# A nanobody against the Anaplasma ribonuclease P protein

The target was the protein component of ribonuclease P from Anaplasma: MRLRGVVTLKKRREFSHARFSGRSASSGGLLLQAVEDPAGPSGSAGLVRVGFTVSKKSGNSVVRNRIRRRLRVVAQDVISASAARGFCYVFVSSSRLSYAKVSDLRSSLVSCLKRLKLYTPASD

The starting binder was a nanobody (VHH): QVQLVQSGGGLVQAGGSLRLSCAASVRIDDLLYMGWYRQAPGKQRELVADIFDEDDTFYADSGKGRFTISRDNAKNTVYLQMNRLKPEDTAVYYCHAYIMDGDFKEAWGQGTQVTVSS

Structure prediction before any mutation:
């Protein structure tokens, strides 16, 4: 899958690394896990790496795919522009996200990043 | 507040087996992640195994093929079956969960000692 400004995590060990060694925050039914990227901030051509985990309890396949699409949009918009470099970010959904708009998810993600002290919006 | 109460563990000879149990104060159907970490003397705590949702299991390389994580919803309990134990498996084992109760909450069990003699 292709996202602008970010690279998706592919290996199961990368997801386990975020769970084991990372920090987490939750807001609005979104759990965000963040862990230092072992490859450092210049890995993956300097792009931030992201992963998506959508629980089966979030709904049927149609609902889960809708959640994934919305999370990908939010990741492109927020992570690439406003998240600290040198970290991997894993988005974990709950069933609550089946009703969330993209704007709600964006707000939840920004809240999570602020709590983790990883929110770094570009200043003018 | 979610409480995780551990049982099992103890002393076993190398090659032996143990089953660790972790009973939750809430229904385990409400858990997002539940699993086991361990910490050996002088080492950092490390993931051993977990379950995401009902059936998405993960095993760290150190126990892959020897350890099995499972759940019993009727008893509100998660188990770690540890077979063919080695002295390097000696550690304090901790149950851990992320719980969905309005918001995400994290809970840890009290820890249980596993000692594997050679």
């Amino acid at each position: 899958m292709r996202l602008r400004g970010v690279v998706t995590l592919k290996k199961r060990r990368e997801f386990s690394h975020a769970r084991f060694s990372g920090r987490s925050a939750s807001s609005g039914g979104l759990l965000l896990q963040a862990v230092e990227d072992p490859a450092g901030p210049s890995g993956s051509a300097g792009l931030v790496r992201v992963g998506f985990t959508v629980s089966k309890k979030s709904g049927n396949s149609v609902v889960r795919n809708r959640i994934r699409r919305r999370l990908r949009v939010v990741a492109q918009d927020v992570i690439s522009a406003s998240a600290a470099r040198g970290f991997c970010y894993v988005f974990v959904s709950s069933s609550r996200l089946s009703y969330a708009k993209v704007s709600d998810l964006r707000s939840s993600l920004v809240s999570c990043l602020k709590r983790l002290k990883l929110y770094t919006p570009a200043s003018d | 507040q979610v409480q995780l109460v551990q049982s099992g563990g103890g002393l076993v000879q190398a090659g032996g087996s143990l089953r660790l149990s972790c009973a939750a104060s809430v229904r385990i159907d409400d858990l997002l992640y539940m699993g086991w970490y361990r910490q050996a003397p002088g080492k950092q705590r490390e993931l051993v195994a977990d379950i995401f949702d009902e059936d998405d299991t993960f095993y760290a390389d150190s126990g892959k093929g020897r350890f099995t994580i499972s759940r019993d919803n009727a008893k509100n309990t998660v188990y770690l079956q540890m077979n063919r134990l080695k002295p390097e498996d000696t550690a304090v084992y901790y149950c851990h969960a992320y719980i969905m109760d309005g918001d995400f909450k994290e809970a840890w069990g009290q820890g249980t000692q596993v000692t594997v003699s050679s």

The site spanned a target helix carrying S16, R19 and F20, a strand surface including S24, S26, L31 and V92, and a basic stretch around S55, K56 and K57. The binder's CDR2 and framework met the helix, CDR2 also reached the basic stretch, and CDR3 lay across the strands. Residues are numbered sequentially along each chain, without an antibody numbering scheme.

All structures and outcomes here were computed, and no affinity was measured. Each variant was made from the best design so far and compared with it.

## The acidic CDR2 loop

The first substitution was D55E, at a binder aspartate that formed a salt bridge with the target's K56. Predicted binding was essentially unchanged, and the substitution was not kept. Glutamate made the same salt bridge, suggesting that the flexible lysine could meet an acid of either length.

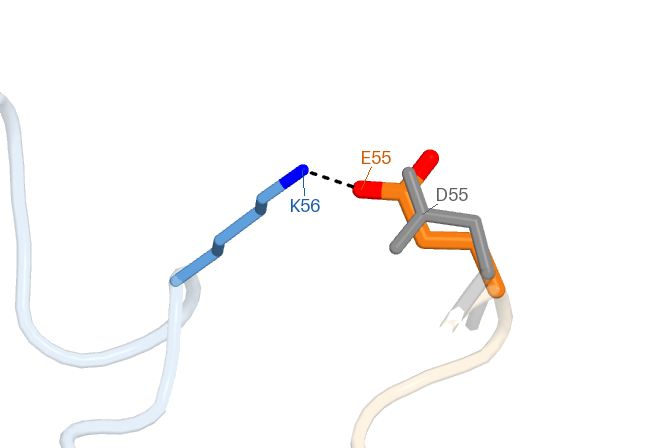
D55E beside target K56, with the old side chain in gray, the new one in orange and target residues in blue. Only one of the repeated predictions is pictured each time, with dashes for its possible hydrogen bonds; the description keeps to bonds found in a majority of the models.

Next door, the binder's E54 only grazed the target's K57, and E54Q removed its charge while preserving its length. This too left predicted binding about the same and was set aside. Glutamine held no persistent target contact, so the charge apparently contributed little here.

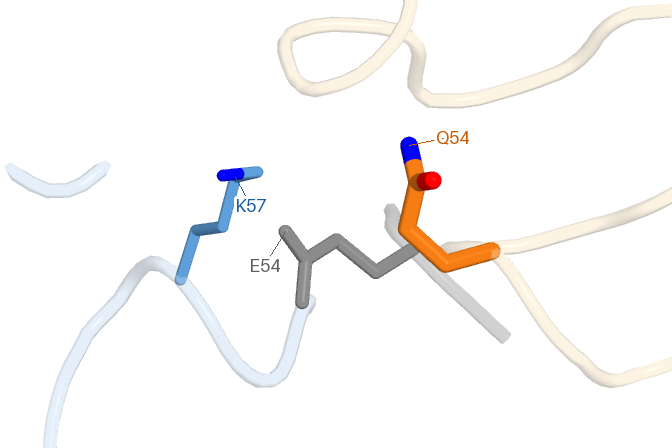
E54Q shown with target K57.

D53Y replaced a binder aspartate that hydrogen-bonded to the target's S55 and the backbone of K56, while resting against K56. The variant was predicted to weaken binding. It could not be placed on the target with confidence; plausibly, a bulky ring could not reproduce the close hydrogen bonds of a small carboxylate.

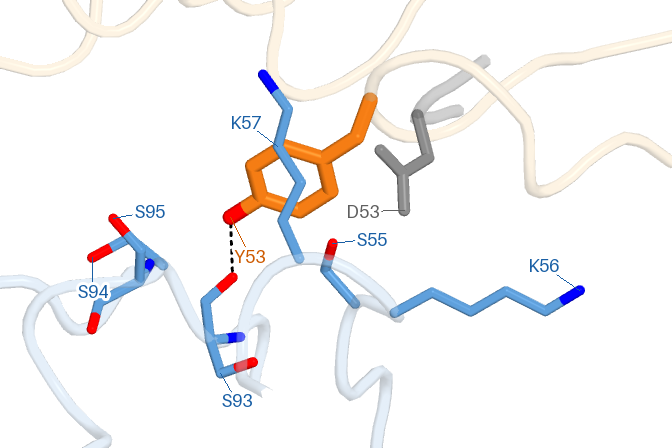
D53Y among target S55, K56, K57 and S93 to S95.

The binder's D50 lay against the target's R19 and formed a salt bridge with it. With D50L, predicted binding fell sharply. No reliable model of the complex emerged. Leucine is similar in size but cannot pair with arginine's charge, which was the likely problem.

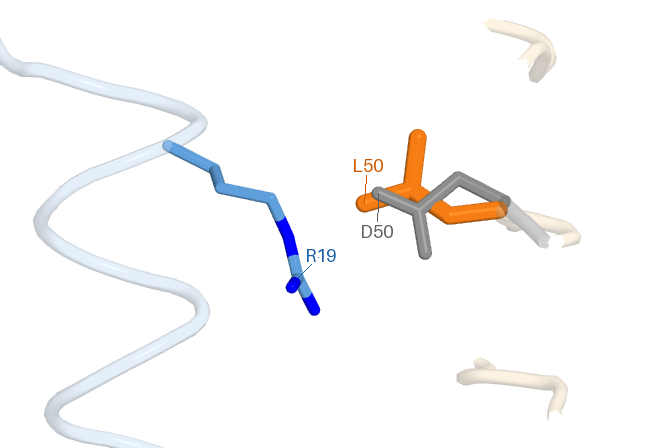
D50L laid onto the earlier design's pose, with target R19.

## CDR3 on the strands and CDR2 near the helix

In CDR3, Y98W enlarged a residue that hydrogen-bonded to the target's S24 and packed against L31. It was predicted to strengthen binding and became the best design so far. Tryptophan gave up the hydrogen bond but lay against both S24 and L31, so broad coverage of the strands seemed more valuable than tyrosine's hydroxyl.

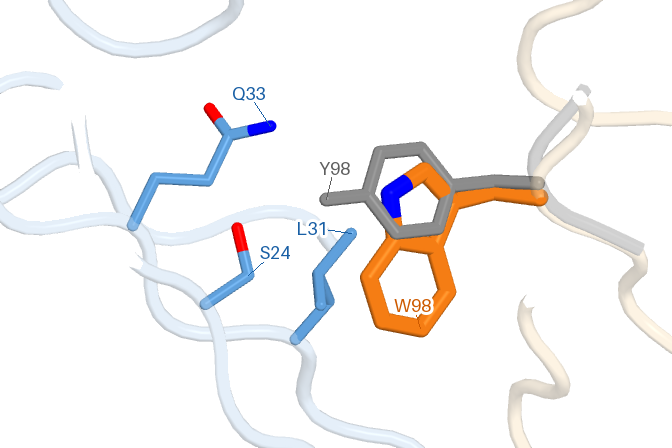
Y98W with target S24, L31 and Q33.

In that design, the binder's D103 hydrogen-bonded to the backbone of the target's G29. D103P was predicted to weaken binding and was dropped. Proline made no lasting target contact, and the neighboring binder residue F104 lost its packing on G29. Losing the polar side chain and constraining the loop could both have contributed.

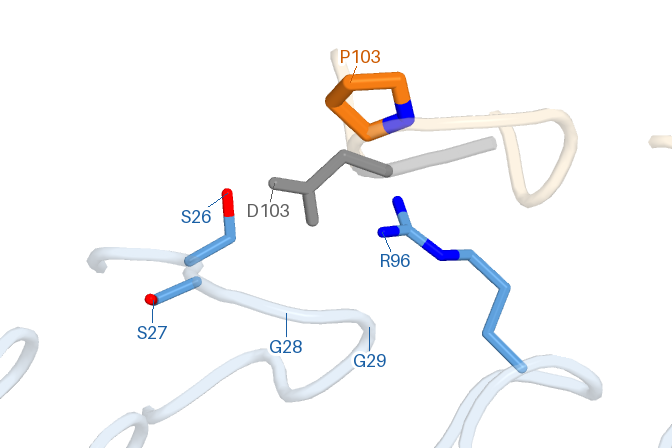
D103P with target S26 to G29 and R96.

Back in CDR2, D56T removed an acid that formed a salt bridge with the target's R12. It made little difference to predicted binding and was not adopted. Threonine had no stable target contact, the binder's T57 lost its backbone hydrogen bond to R12, and its Y37 left the target's F20. The links to R12 therefore appeared dispensable.

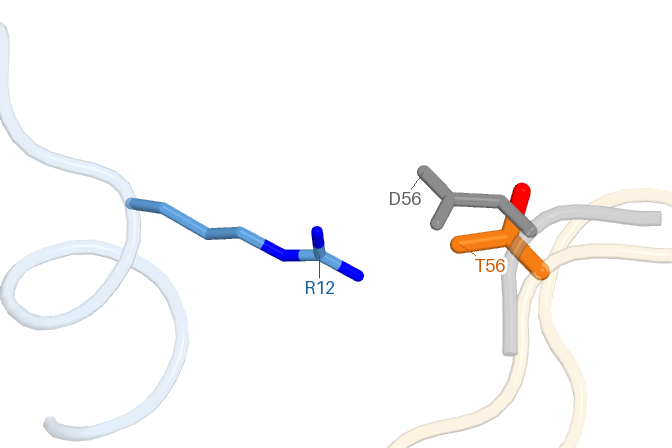
D56T shown with target R12.

F104I altered a binder phenylalanine that covered the target's S26, G29, L30, L31, S93 and S94. Binding was predicted to strengthen, and I104 was carried forward alongside W98. Isoleucine retained all those contacts except S93 and added a backbone hydrogen bond to S26. Elsewhere, the binder's Y33 gained packing on L31 and V92 and its L47 on R19, although Y37 lost contact with F20. A compact, branched side chain may have let the surfaces settle together more closely.

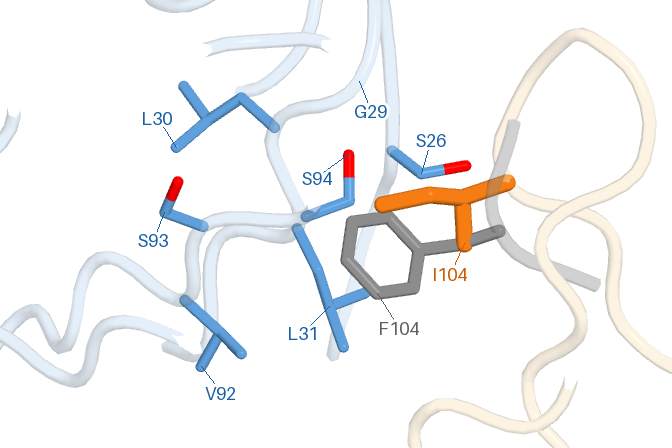
F104I with target S26, G29 to L31 and V92 to S94.

## Side-chain length and charge around the site

E54D shortened a CDR2 residue that had no consistent target contact at this stage. The variant was predicted to weaken binding greatly. Its position on the target was uncertain, and the contacts did not explain why. Since glutamine had been tolerated, the shorter side chain may have disturbed the loop's own shape.

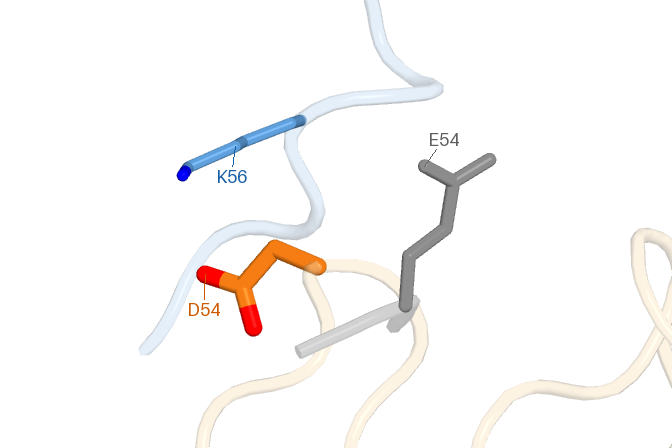
E54D laid onto the earlier design's pose, with target K56.

In CDR1, D29E lengthened another acid with no regular partner on the target. Predicted binding weakened, so D29 stayed. The new residue made a backbone hydrogen bond to the target's K57, but the binder's G102 lost its backbone hydrogen bond to R96. A contact gained in one loop may have come at another's expense.

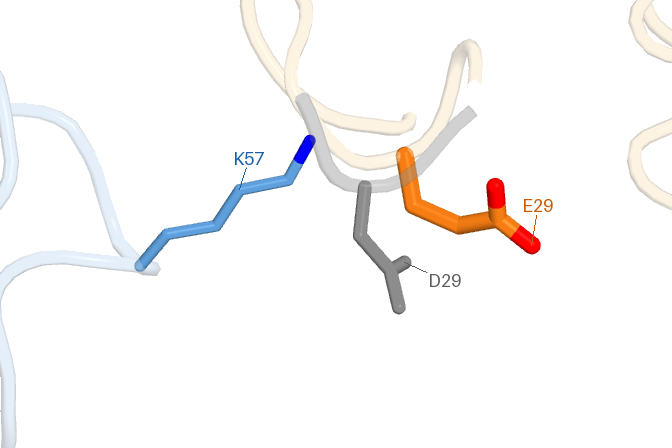
D29E shown with target K57.

The binder's I104 packed on the target's S26, G29, L30, L31 and S94, with a backbone hydrogen bond to S26. Introducing a charge through I104E was predicted to weaken binding severely. The modelled complex was unreliable, probably because burying a carboxylate against this uncharged, partly hydrophobic patch is costly.

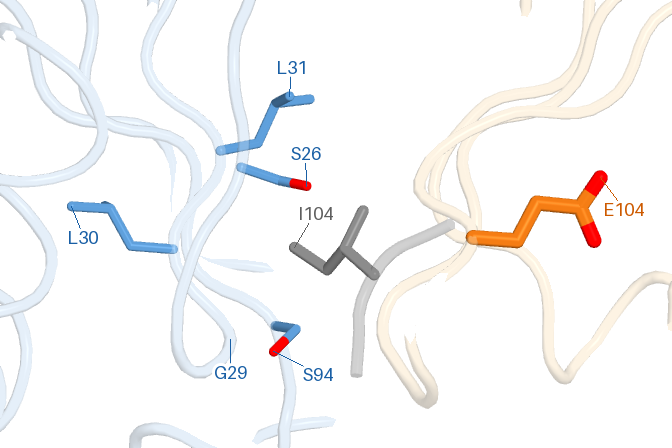
I104E laid onto the earlier design's pose, with target S26, G29 to L31 and S94.

D50S put a small polar residue in place of the binder aspartate that packed and formed a salt bridge with the target's R19. It was predicted to weaken binding and was discarded. Serine only brushed R19 and F20, while the binder's L47, F52 and G102 lost contacts with R19, S55 and R96, respectively. Together with the leucine result, this suggested that position 50 needed its negative charge.

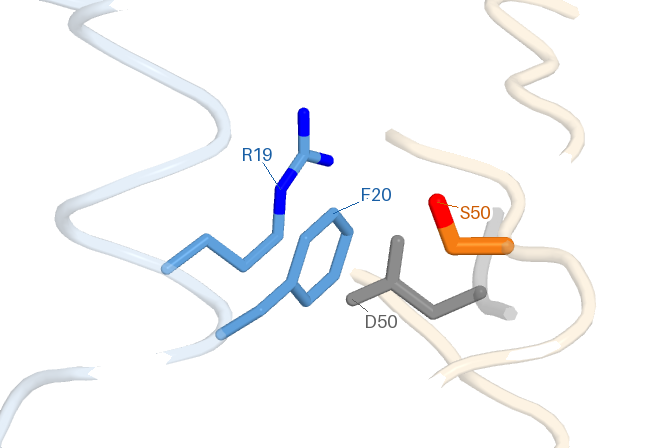
D50S with target R19 and F20.

D56E lengthened the binder acid that paired with the target's R12. This variant was predicted to strengthen binding and became the best design so far. Yet glutamate lost the salt bridge and made no steady contact of its own. The binder's D30 gained a hydrogen bond to S95 and E54 gained packing on K56, while F52 lost contact with S55, and M100 and G102 with R96. Threonine had also lost the bridge, without benefit, so the gain was probably indirect; the contacts offered no clear explanation.

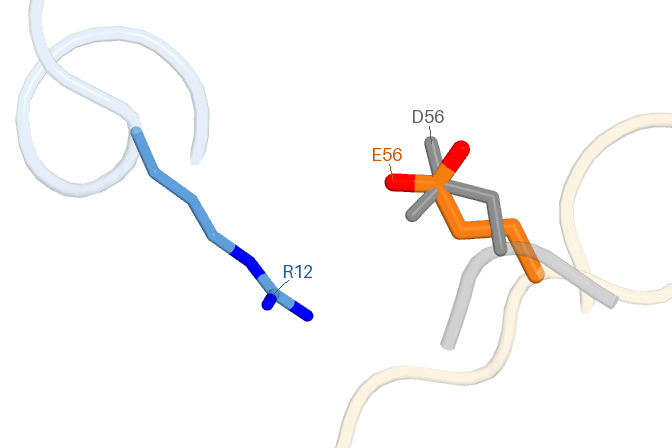
D56E shown with target R12.

At the base of CDR3, the binder's H96 made only glancing contact with the target's R19. H96R produced a large drop in predicted binding. No dependable pose was found. A long, positive side chain may have crowded or repelled R19, the partner of the binder's D50.

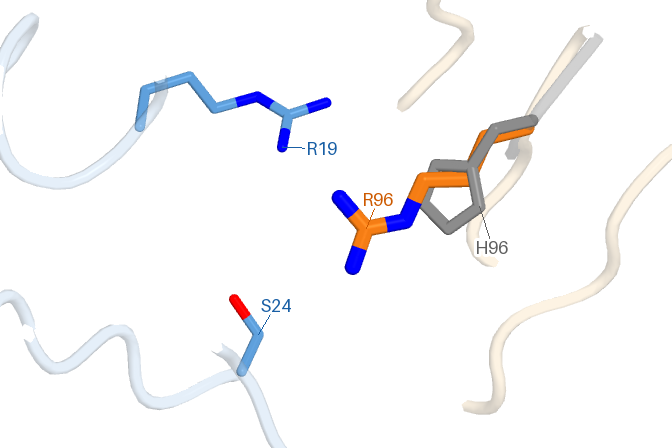
H96R laid onto the earlier design's pose, with target R19 and S24.

E54D was then tried in the design carrying E56, where the binder's E54 now packed on the target's K56 and K57. Here it was again predicted to weaken binding greatly. Aspartate touched only K56. The binder's F58 gained packing on R19, but D30 lost its contacts with K57 and S95, and Y33 lost a hydrogen bond to Q33. Across the variants at position 54, length seemed to matter more than charge.

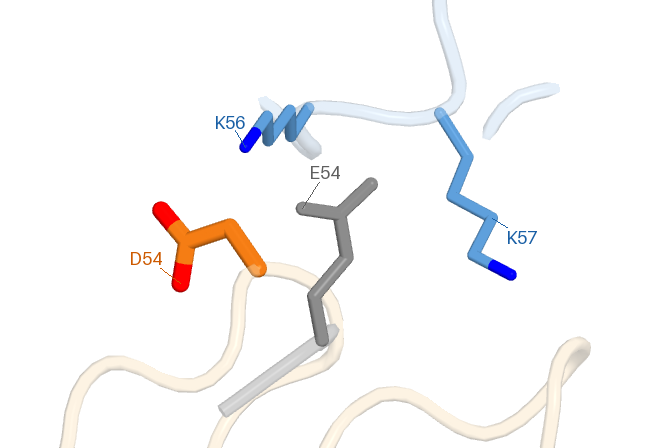
E54D with target K56 and K57.

## Packing on the helix and strands

F58L exchanged a CDR2 ring that rested on the target's F20 for a smaller aliphatic side chain. Predicted binding strengthened, and L58 joined the retained substitutions. Leucine contacted S16, R19 and F20, apparently fitting along the helix better than the flat ring had.

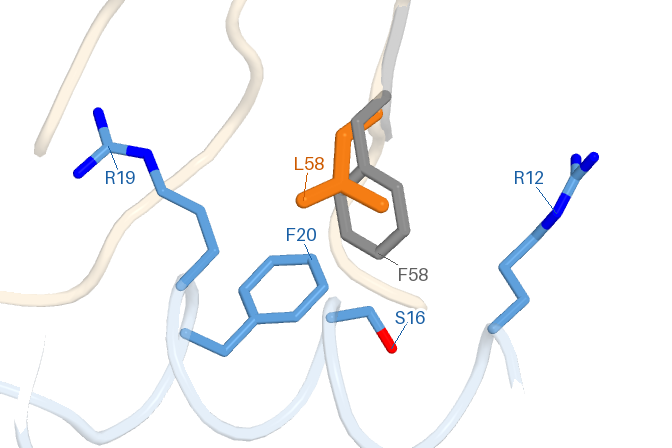
F58L with target R12, S16, R19 and F20.

I104M placed an unbranched hydrophobic residue where the binder's isoleucine packed on the target's S26, G29, L30, L31 and S94. The prediction was for much weaker binding. Methionine made a backbone hydrogen bond to S26 and kept most of the packing, but missed L30. The binder's L31 and M100 gained contacts with K57 and F52 with S55, whereas D30 lost K57 and S95, and L32 left the target's L31. Both phenylalanine and isoleucine had reached L30, so shape probably mattered as well as hydrophobicity.

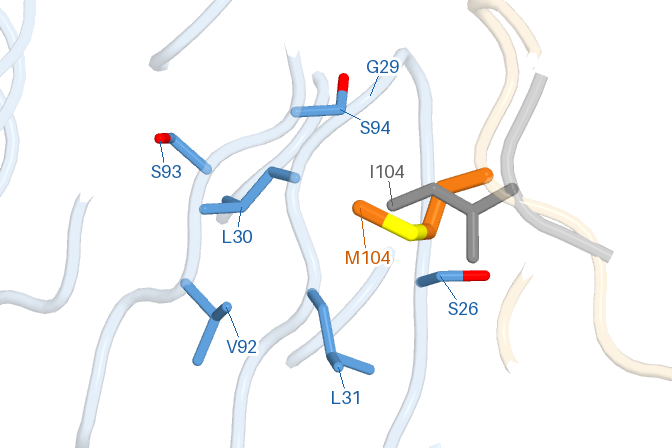
I104M with target S26, G29 to L31 and V92 to S94.

L58Y put an aromatic ring where the binder's leucine touched the target's S16, R19 and F20. It was predicted to weaken binding, and leucine stayed. Tyrosine touched only F20, as phenylalanine had just before its replacement, and the binder's D30, E54 and W98 lost packing on K57, K56 and A25, respectively. Either ring seemed a poorer match for this helix.

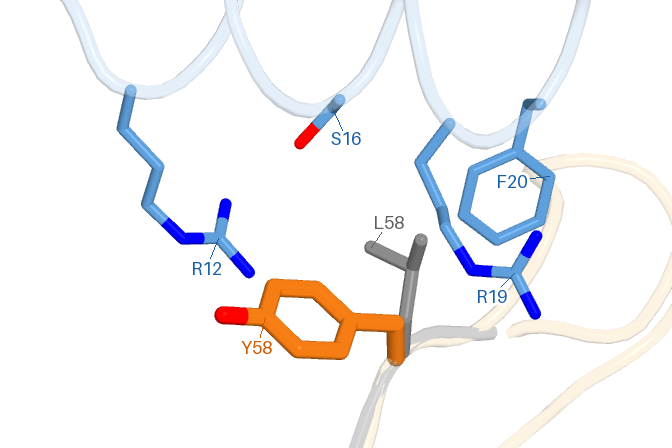
L58Y with target R12, S16, R19 and F20.

## The whole interface

The best design overall carried Y98W, F104I, D56E and F58L. It had a confidently modelled interface and was predicted to bind far more strongly than the starting nanobody.

Its sequence was: QVQLVQSGGGLVQAGGSLRLSCAASVRIDDLLYMGWYRQAPGKQRELVADIFDEDETLYADSGKGRFTISRDNAKNTVYLQMNRLKPEDTAVYYCHAWIMDGDIKEAWGQGTQVTVSS

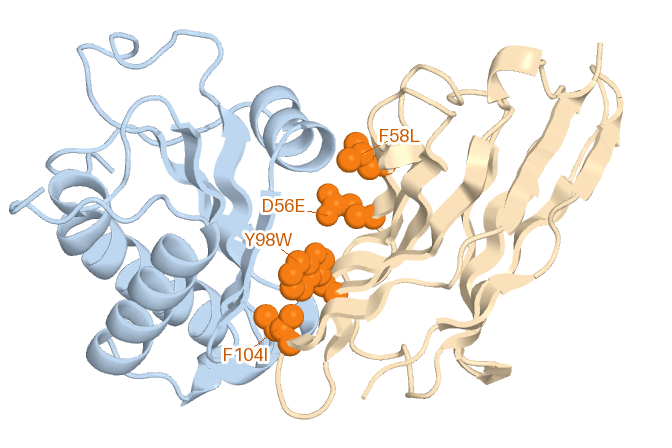
The final complex, with the target in pale blue, the binder in pale orange and side chains that differ from the start as orange spheres.

On the target's helix, the predictions favored aspartate at binder position 50 to pair with R19, and leucine at 58 to pack along S16, R19 and F20. On the strands, they favored a broad tryptophan at 98 over S24 to S26 and L31, and a compact, branched isoleucine at 104 against L30 and its neighbors. Two more binder aspartates supplied polar contacts: D53 with the target's S55 and K56 backbone, and D103 with the G29 backbone and R96. Position 54 needed the length of glutamate or glutamine, and 55 accepted either acid. Glutamate was preferred at 56, although no salt bridge to R12 was required.

The predictions argued against removing the binder's charge at 50, placing arginine at 96 near R19, or using aromatic rings at 53 or 58. They also disfavored aspartate at 54, glutamate at 29, proline at 103, and either glutamate or methionine at 104.